The target was a NUDIX domain-containing protein from Cytophagales, with this sequence: MSESLKIIYGNRVRPRACGICIVENQLLMVNHKNLTSGDFWAPPGGGIEMNETAHQTLEREFKEETNLTITVGELLFVTEYNKTPLHAIELFFRVNWVEGTLKTGADPEMELSDQIITDARFLSWSEISEMDRSHLHGVFKYATEPAKIIDLRGYFKL

The starting design was a 91-residue minibinder: LEEEVRSLTPREGKLAFFMFQALAQQSSSDDEEGEAERNLRIFARIVRILLAARALRRARRALRRSSGGGSSSARAAVRRAERRLLRLLQQ

Computed backbone of the complex, before any changes:
Amino acid sequence: MSESLKIIYGNRVRPRACGICIVENQLLMVNHKNLTSGDFWAPPGGGIEMNETAHQTLEREFKEETNLTITVGELLFVTEYNKTPLHAIELFFRVNWVEGTLKTGADPEMELSDQIITDARFLSWSEISEMDRSHLHGVFKYATEPAKIIDLRGYFKL
Amino acid sequence: LEEEVRSLTPREGKLAFFMFQALAQQSSSDDEEGEAERNLRIFARIVRILLAARALRRARRALRRSSGGGSSSARAAVRRAERRLLRLLQQ
């Protein structure tokens, strides 16, 4: 069992692209609600496909997760997550909102299958600071004040 | 289980990735060898939960398509899928 998962998932390093989008002093975040641990908030992003650049990945992922059209700015920092069976390298870019209306909130239906949904919100720095760190992307270990995430540079092991 | 993992949609794979990170951040990291085994068990459970949720969505969709006729078989399938998912969530 575990060896098979290691072969399928742990057999690859997964490059991902993520975007830091700040508007009116709020950070765009996506909630990956799940049935076991509740909320998990992370900047929008996703896996880089074979035929995409990191910029194209971000454009696609922002449209899919937030319904926003964006431009990709500078690379800010890189994170590495390496805990069996997952190994990912995430490139974090500055992102500017160009147009579109933020797609918010999933259907409020009470069915269990609907509890596995994502939504996107602009969160204030105080909202992020008040969250349990286990419900946030691990990069916030390095941004003790969440607003400093835009100032991070270099490589961070999560 | 291998084919189950391979069958995850990109959305399900992304959710599994974040569910795992959330659960792993809640764990102690003092024992690296024991942690690896625990992590593999956590990931396997997450995959099973996601597949059970998929099965429930399919069962509910099938029931809605038959709701004009009132199929007892479709209702039973939904109840079975719900019980499966709830058992996994309680582990």

At the site, the binder's second helix lay across target His32, Phe40, Tyr81 and Leu86, with binder Lys14 forming salt bridges to target Glu61 and Glu65. The other helices reached the target's N-terminal helix and the region around its Leu112. Every structure and binding effect described here came from computation, and none was measured.

We began with p.Phe18Met+p.Gln25Ala. Binder Phe18 had rested against target His32, Phe40 and Ala42, while Gln25 only grazed the area around target Ser134. Predicted binding was improved, and this mutant became the current lead. Met18 kept His32 and Phe40, and Ala25 settled against Ser134. A flexible side chain and a smaller one may have seated the helix better, though their contributions could not be separated.

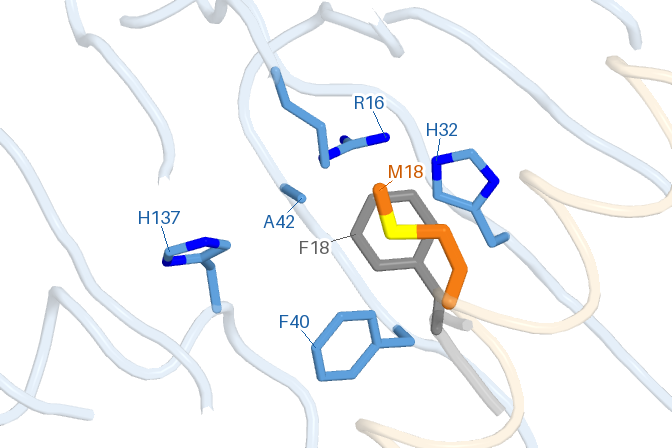
Binder p.Phe18Met is shown near target His32, Phe40 and Ala42, with the old side chain gray, the new one orange and target residues blue. Throughout, dashed lines are the polar contacts of just the one model drawn; the text goes by what most predictions agree on, which may be fewer bonds.

Next came p.Met18Leu+p.Arg48Ser. Met18 lay against target His32 and Phe40, and Arg48 brushed target Met1. The pair reduced predicted binding. Leu18 kept the same partners, Ser48 had no stable contact, and binder Gln21 lost target Phe40. Branched leucine perhaps fitted less comfortably than methionine.

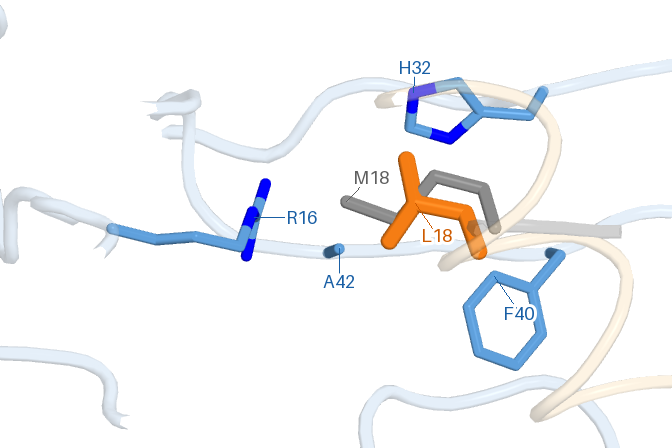
Binder p.Met18Leu is shown beside target His32 and Phe40.

In p.Glu2Arg+p.Phe20Leu, the original glutamate had hydrogen-bonded to target Ser4 and touched Ile8, and the phenylalanine had covered target Tyr81, Pro85 and Leu86. Predicted binding was reduced. Arg2 retained only Ile8, and Leu20 fell short of Tyr81. Either the missing hydrogen bond or the missing aromatic contact could have been responsible.

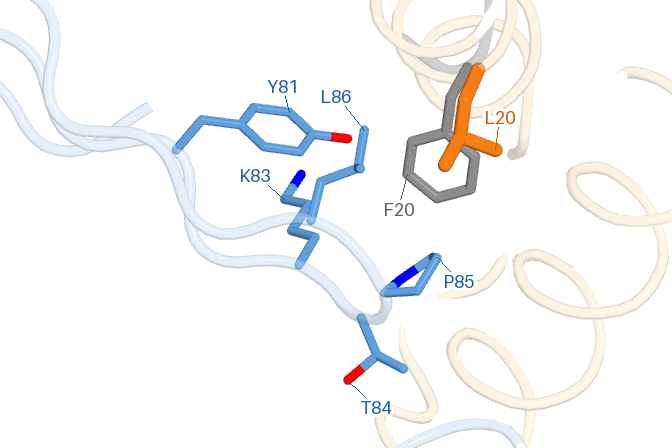
Binder p.Phe20Leu is shown with target Tyr81, Pro85 and Leu86.

The mutant p.Met18His+p.Arg57His replaced the methionine next to target His32 and Phe40, along with an arginine that formed a salt bridge to target Asp114. It too showed reduced predicted binding. His18 kept both neighbours, but His57 lost the bridge. That loss, or a more polar ring against Phe40, may have been the cost.

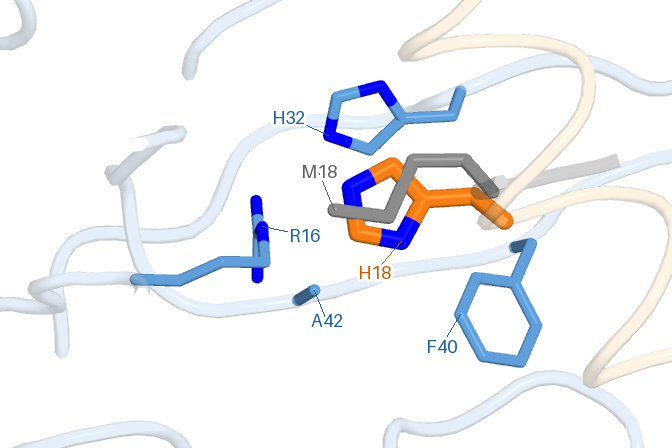
Binder p.Met18His is shown beside target His32 and Phe40.

With p.Phe17Asp+p.Leu50Lys, charges replaced a ring lying against target Arg16, Tyr81, Leu86 and Ala88 and a leucine that skimmed target Ile116. Predicted binding was greatly reduced. The binder shifted, both new residues made only glancing contact, and its Lys14 lost a hydrogen bond to the backbone of target Gly45. A short, charged aspartate was probably a poor match for this largely hydrophobic pocket.

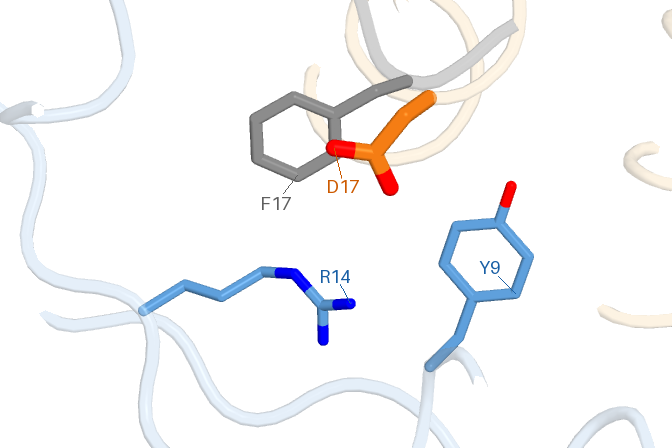
Binder p.Phe17Asp is shown near target Tyr9 and Arg14, with the old binder overlaid on the new pose.

We then saw p.Met19Gln+p.Leu40Gln+p.Leu50Trp. Met19 had touched target Asn34, Leu40 had sat against target Ser2, Thr84 and Pro85, and Leu50 was just within reach of target Ile116. Here predicted binding was sharply reduced, and the complex could not be modelled reliably. Lost hydrophobic packing at position 40 or crowding by tryptophan were possible causes, but there were no trustworthy contacts to check.

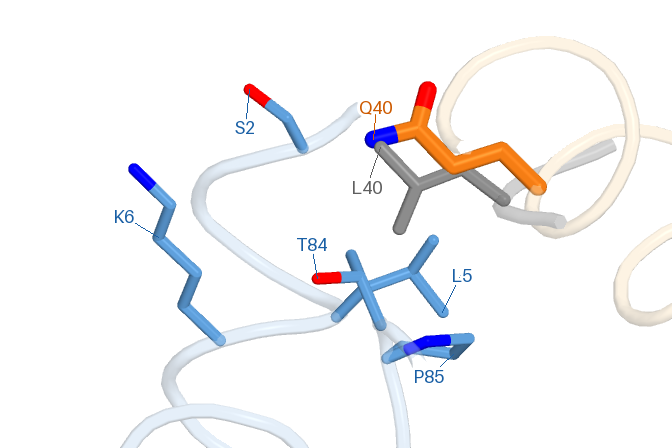
Binder p.Leu40Gln is shown with target Ser2, Thr84 and Pro85.

The pair p.Phe20Leu+p.Ala44Glu altered the ring on target Tyr81, Pro85 and Leu86 and an alanine at the fringe of target Leu5. The result was reduced predicted binding. Glu44 reached Leu5, but Leu20 again missed Tyr81, and binder Lys14 lost its hydrogen bond to target Gly45. The recurrence suggested that the ring mattered.

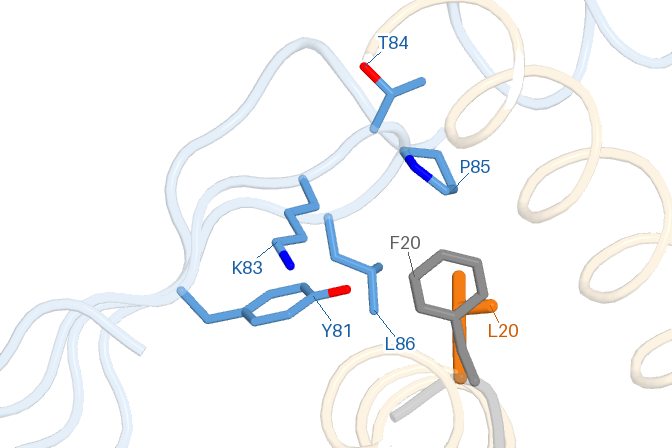
Binder p.Phe20Leu is shown among target Tyr81, Lys83, Pro85 and Leu86.

In p.Leu1Met+p.Phe20Val, that same ring was changed together with a leucine touching target Met1 and Leu5. Predicted binding was again reduced. The new methionine kept the leucine's partners, whereas Val20 held only target Leu86, and contacts elsewhere rearranged. Valine was probably too small to span the patch.

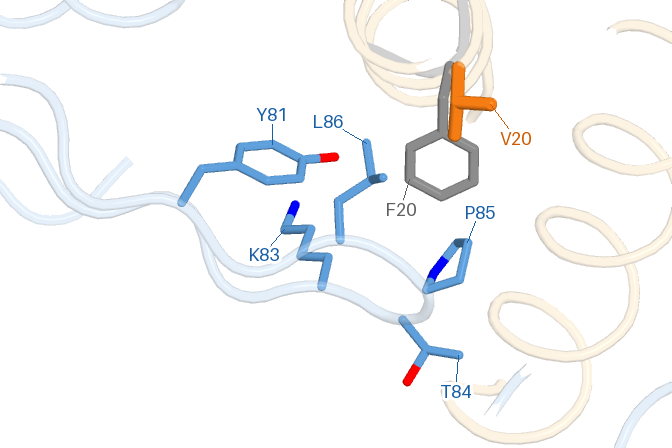
Binder p.Phe20Val is shown with target Tyr81, Pro85 and Leu86.

Three substitutions came together in p.Gly13Arg+p.Leu23Asp+p.Ala24Val. Gly13 and Ala24 had only grazed target Tyr9 and Tyr81, respectively, and Leu23 had leaned on target Thr36 and Ser37. This combination improved predicted binding and became the current lead. Asp23 hydrogen-bonded to Thr36 and Ser37, Val24 reached target Lys83, and Arg13 had no lasting partner. A carboxylate plausibly suited that hydroxyl-bearing loop better than leucine, although no substitution was tested alone.

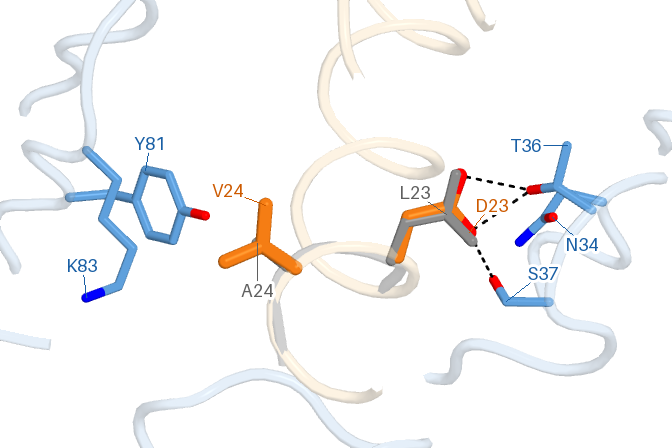
Binder p.Leu23Asp+p.Ala24Val is shown with target Thr36, Ser37, Tyr81 and Lys83.

Then came p.Pro10Leu+p.Met19Leu+p.Asp23Glu. Pro10 had brushed target Glu49, Met19 had touched target Asn34, and Asp23 held its hydrogen bonds to Thr36 and Ser37. Predicted binding was essentially unchanged, so the current lead stayed. Leu10 met Glu49 and Leu19 moved to target His32 and Leu35, but Glu23 bonded only to Ser37. Gains and losses may have cancelled.

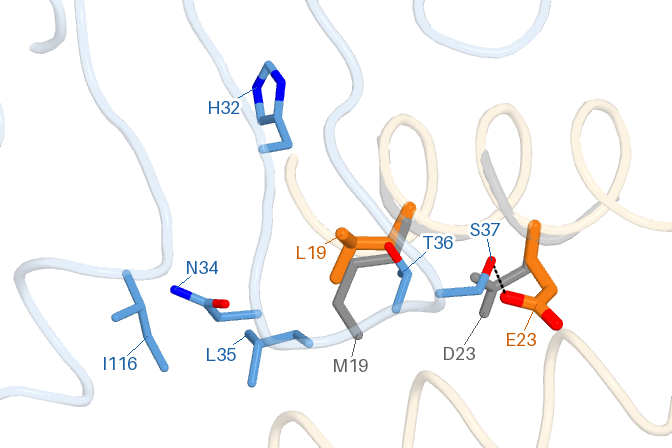
Binder p.Met19Leu+p.Asp23Glu is shown with target His32, Leu35, Thr36 and Ser37.

On the fourth helix, p.Glu82Ile+p.Leu86Asn changed a glutamate with no steady partner and the binder's own Leu86, which touched target Leu112. Predicted binding was about the same. Neither new residue engaged the target, while binder Leu85 picked up target Ser113. The Leu112 contact seemed dispensable.

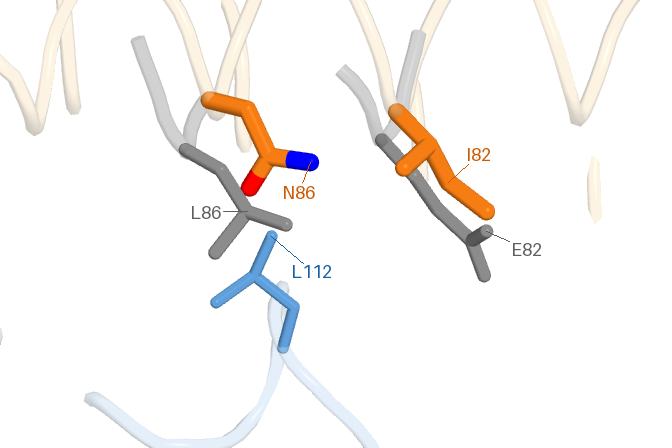
Binder p.Glu82Ile+p.Leu86Asn is shown with target Leu112.

In p.Ala22Tyr+p.Arg57Gln, the alanine had sat against target Phe40, and the arginine now only skirted target Glu111, Ser113 and Asp114. The mutant left predicted binding roughly unchanged. Tyr22 added target Gly38 and His135, and Gln57 hydrogen-bonded to Asp114, but binder Asp23 and Gln26 lost bonds to target Thr36 and Ser37. There was apparently room for a ring, without net benefit.

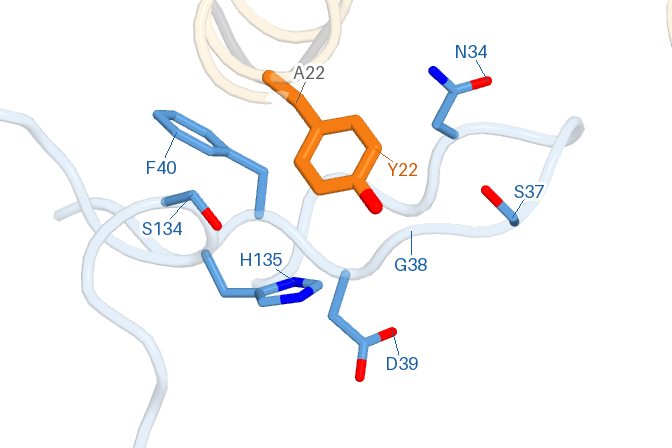
Binder p.Ala22Tyr is shown with target Gly38, Phe40 and His135.

The pair p.Glu35Met+p.Ala53Ser replaced a glutamate salt-bridged to target Lys83 and an alanine close to target Ser113. Predicted binding hardly moved. Met35 had no stable contact and binder Val24 lost Lys83, while Ser53 hydrogen-bonded to the Ser113 backbone. Either the bridge contributed little or the new bond made up for it.

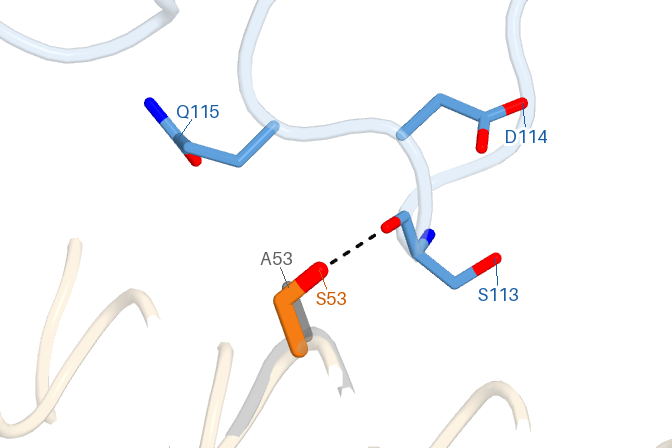
Binder p.Ala53Ser is shown beside target Ser113, Asp114 and Gln115.

With p.Met19His+p.Ala53Val, that alanine near target Ser113 changed along with the methionine on target Asn34. Predicted binding was improved, giving a new current lead. His19 lay against target His32, Lys33 and Leu35, and Val53 against target Ser113 and Ile116. Both seemed to fill their spaces more fully, histidine along a partly polar stretch and valine beside a hydrophobic side chain, and either could have supplied the gain.

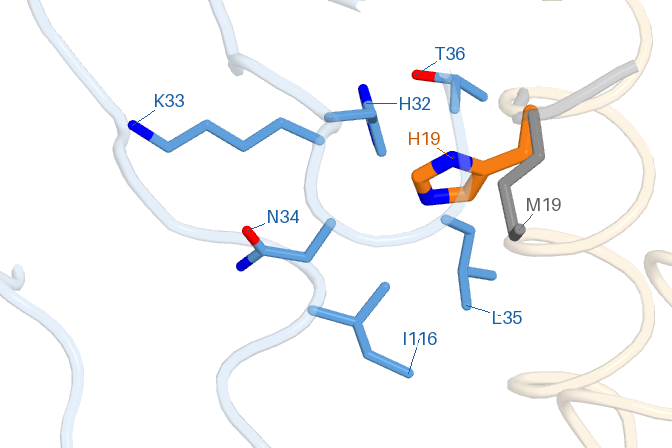
Binder p.Met19His is shown with target His32, Lys33, Asn34 and Leu35.

Next was p.Asn39Gln+p.Arg57Met. Asn39 had hovered near target Lys83, Thr84 and Pro85, and Arg57 now formed a salt bridge with target Glu109. There was no appreciable change in predicted binding. Gln39 touched Lys83 and hydrogen-bonded to the Thr84 backbone, while Met57 lost hold of the target. Arg57 had switched partners between leads, so its bridge may have been a loose one.

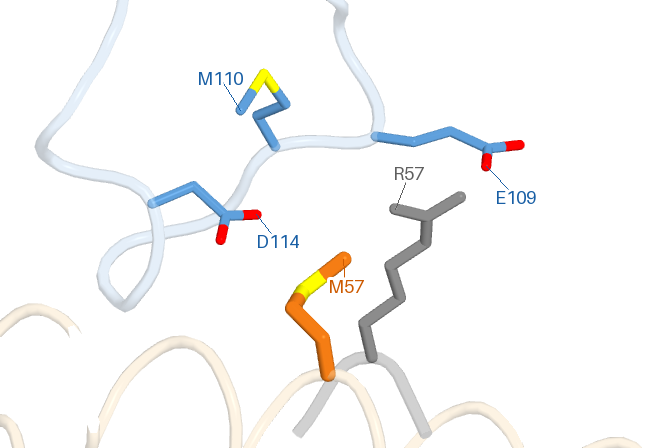
Binder p.Arg57Met is shown with target Glu109, Met110 and Asp114.

In p.Leu15Tyr+p.Phe20Leu+p.Gln26Glu, Leu15 had touched target Ile116, and Phe20 its usual patch. Gln26 had hydrogen-bonded to the backbone of target Gly38, Asp39 and Ser134. Predicted binding was reduced by a wide margin. Tyr15 moved to target Thr118, Glu26 bonded instead to target Ser37 and His135, and both Leu20 and binder Phe17 lost Tyr81. Glutamate cannot donate hydrogen bonds as glutamine does, which may have compounded the loss of the ring.

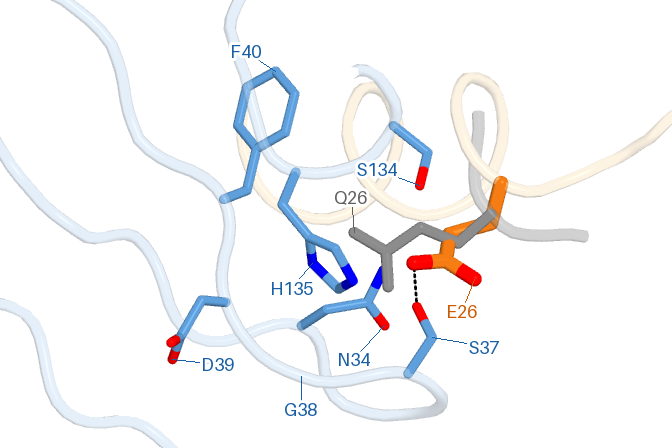
Binder p.Gln26Glu is shown among target Ser37, Gly38, Asp39, Ser134 and His135.

The mutant p.Phe17Tyr+p.Gln21Asn changed the ring against target Arg16, Tyr81, Leu86, Ala88 and Glu90, and a glutamine touching target Phe40 and Tyr81. Predicted binding was effectively unchanged. Both replacements kept those partners, and Tyr17 added a hydrogen bond to Glu90. The cost of taking a hydroxyl out of water perhaps offset that bond.

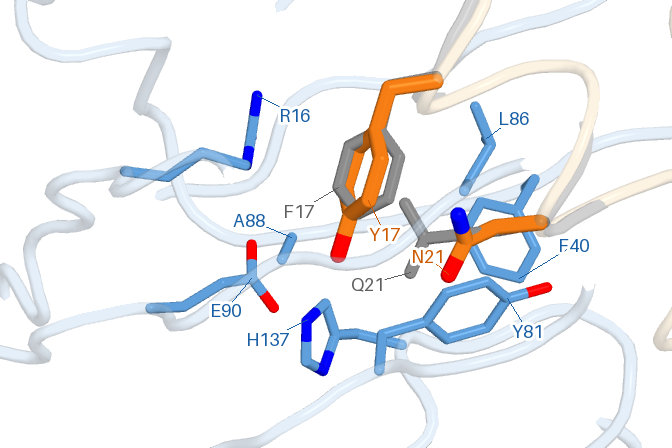
Binder p.Phe17Tyr+p.Gln21Asn is shown with target Arg16, Phe40, Tyr81 and Glu90.

In p.Phe17Tyr+p.Gln26Lys, the same pocket ring was substituted alongside the glutamine bonded to target Gly38, Asp39 and Ser134. Predicted binding again held level. Tyr17 repeated its bond to target Glu90, while Lys26 bonded to the backbone of target Ser37 and stayed against Ser134 and His135. Lysine, still a hydrogen-bond donor, seemed an acceptable stand-in.

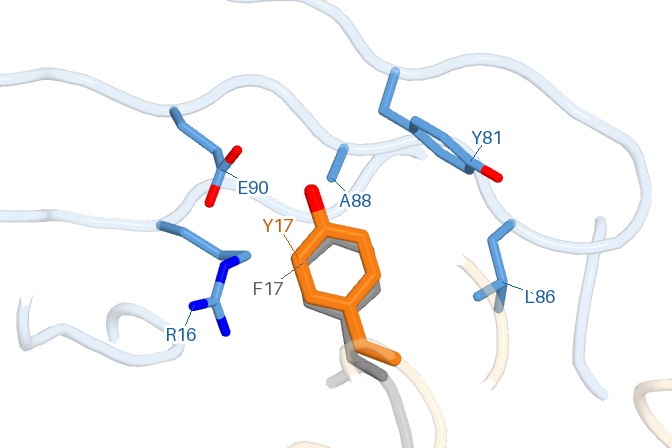
Binder p.Phe17Tyr is shown with target Arg16, Tyr81, Leu86, Ala88 and Glu90.

The best design overall therefore carried p.Gly13Arg+p.Phe18Met+p.Met19His+p.Leu23Asp+p.Ala24Val+p.Gln25Ala+p.Ala53Val. Its predicted binding was greatly improved over the start, with a confidently modelled interface. Its sequence was: LEEEVRSLTPRERKLAFMHFQADVAQSSSDDEEGEAERNLRIFARIVRILLAVRALRRARRALRRSSGGGSSSARAAVRRAERRLLRLLQQ

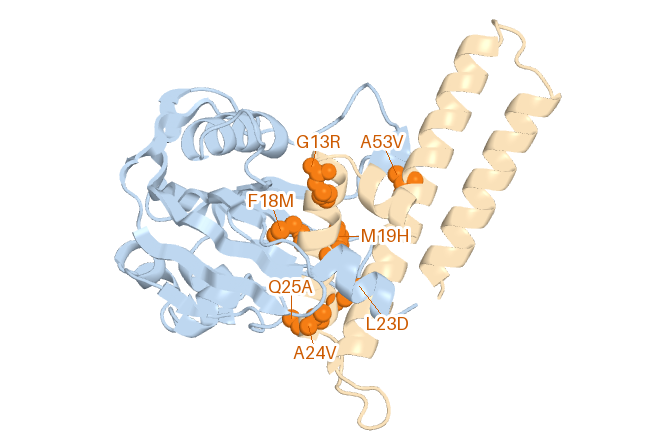
The whole final complex is shown with the target pale blue, the binder pale orange and side chains that differ from the start as orange spheres.

What did this target want? Although substitutions always came in groups, the predictions favored a second helix with an aromatic ring at position 17, phenylalanine or tyrosine, in the pocket by target Arg16 and Ala88, and phenylalanine at 20 across target Tyr81, Pro85 and Leu86. They favored methionine at 18 against target His32 and Phe40, histidine at 19, an acidic residue at 23, valine at 24, alanine at 25 and a hydrogen-bond donor at 26. On the third helix they favored valine at 53 beside target Ile116. Binder Lys14 kept its salt bridges to target Glu61 and Glu65 and Leu40 its place on target Pro85, though the first was never varied and the second only once.

The predictions argued against smaller aliphatic residues at binder position 20 and, less firmly, against leucine or histidine at 18 and glutamate at 26. Aspartate at 17, glutamine at 40 and lysine or tryptophan at 50 appeared only in mutants with large predicted losses. Extra hydrogen bonds often brought no net predicted gain, so the models favored keeping the aromatic core intact and filling the small gaps around it.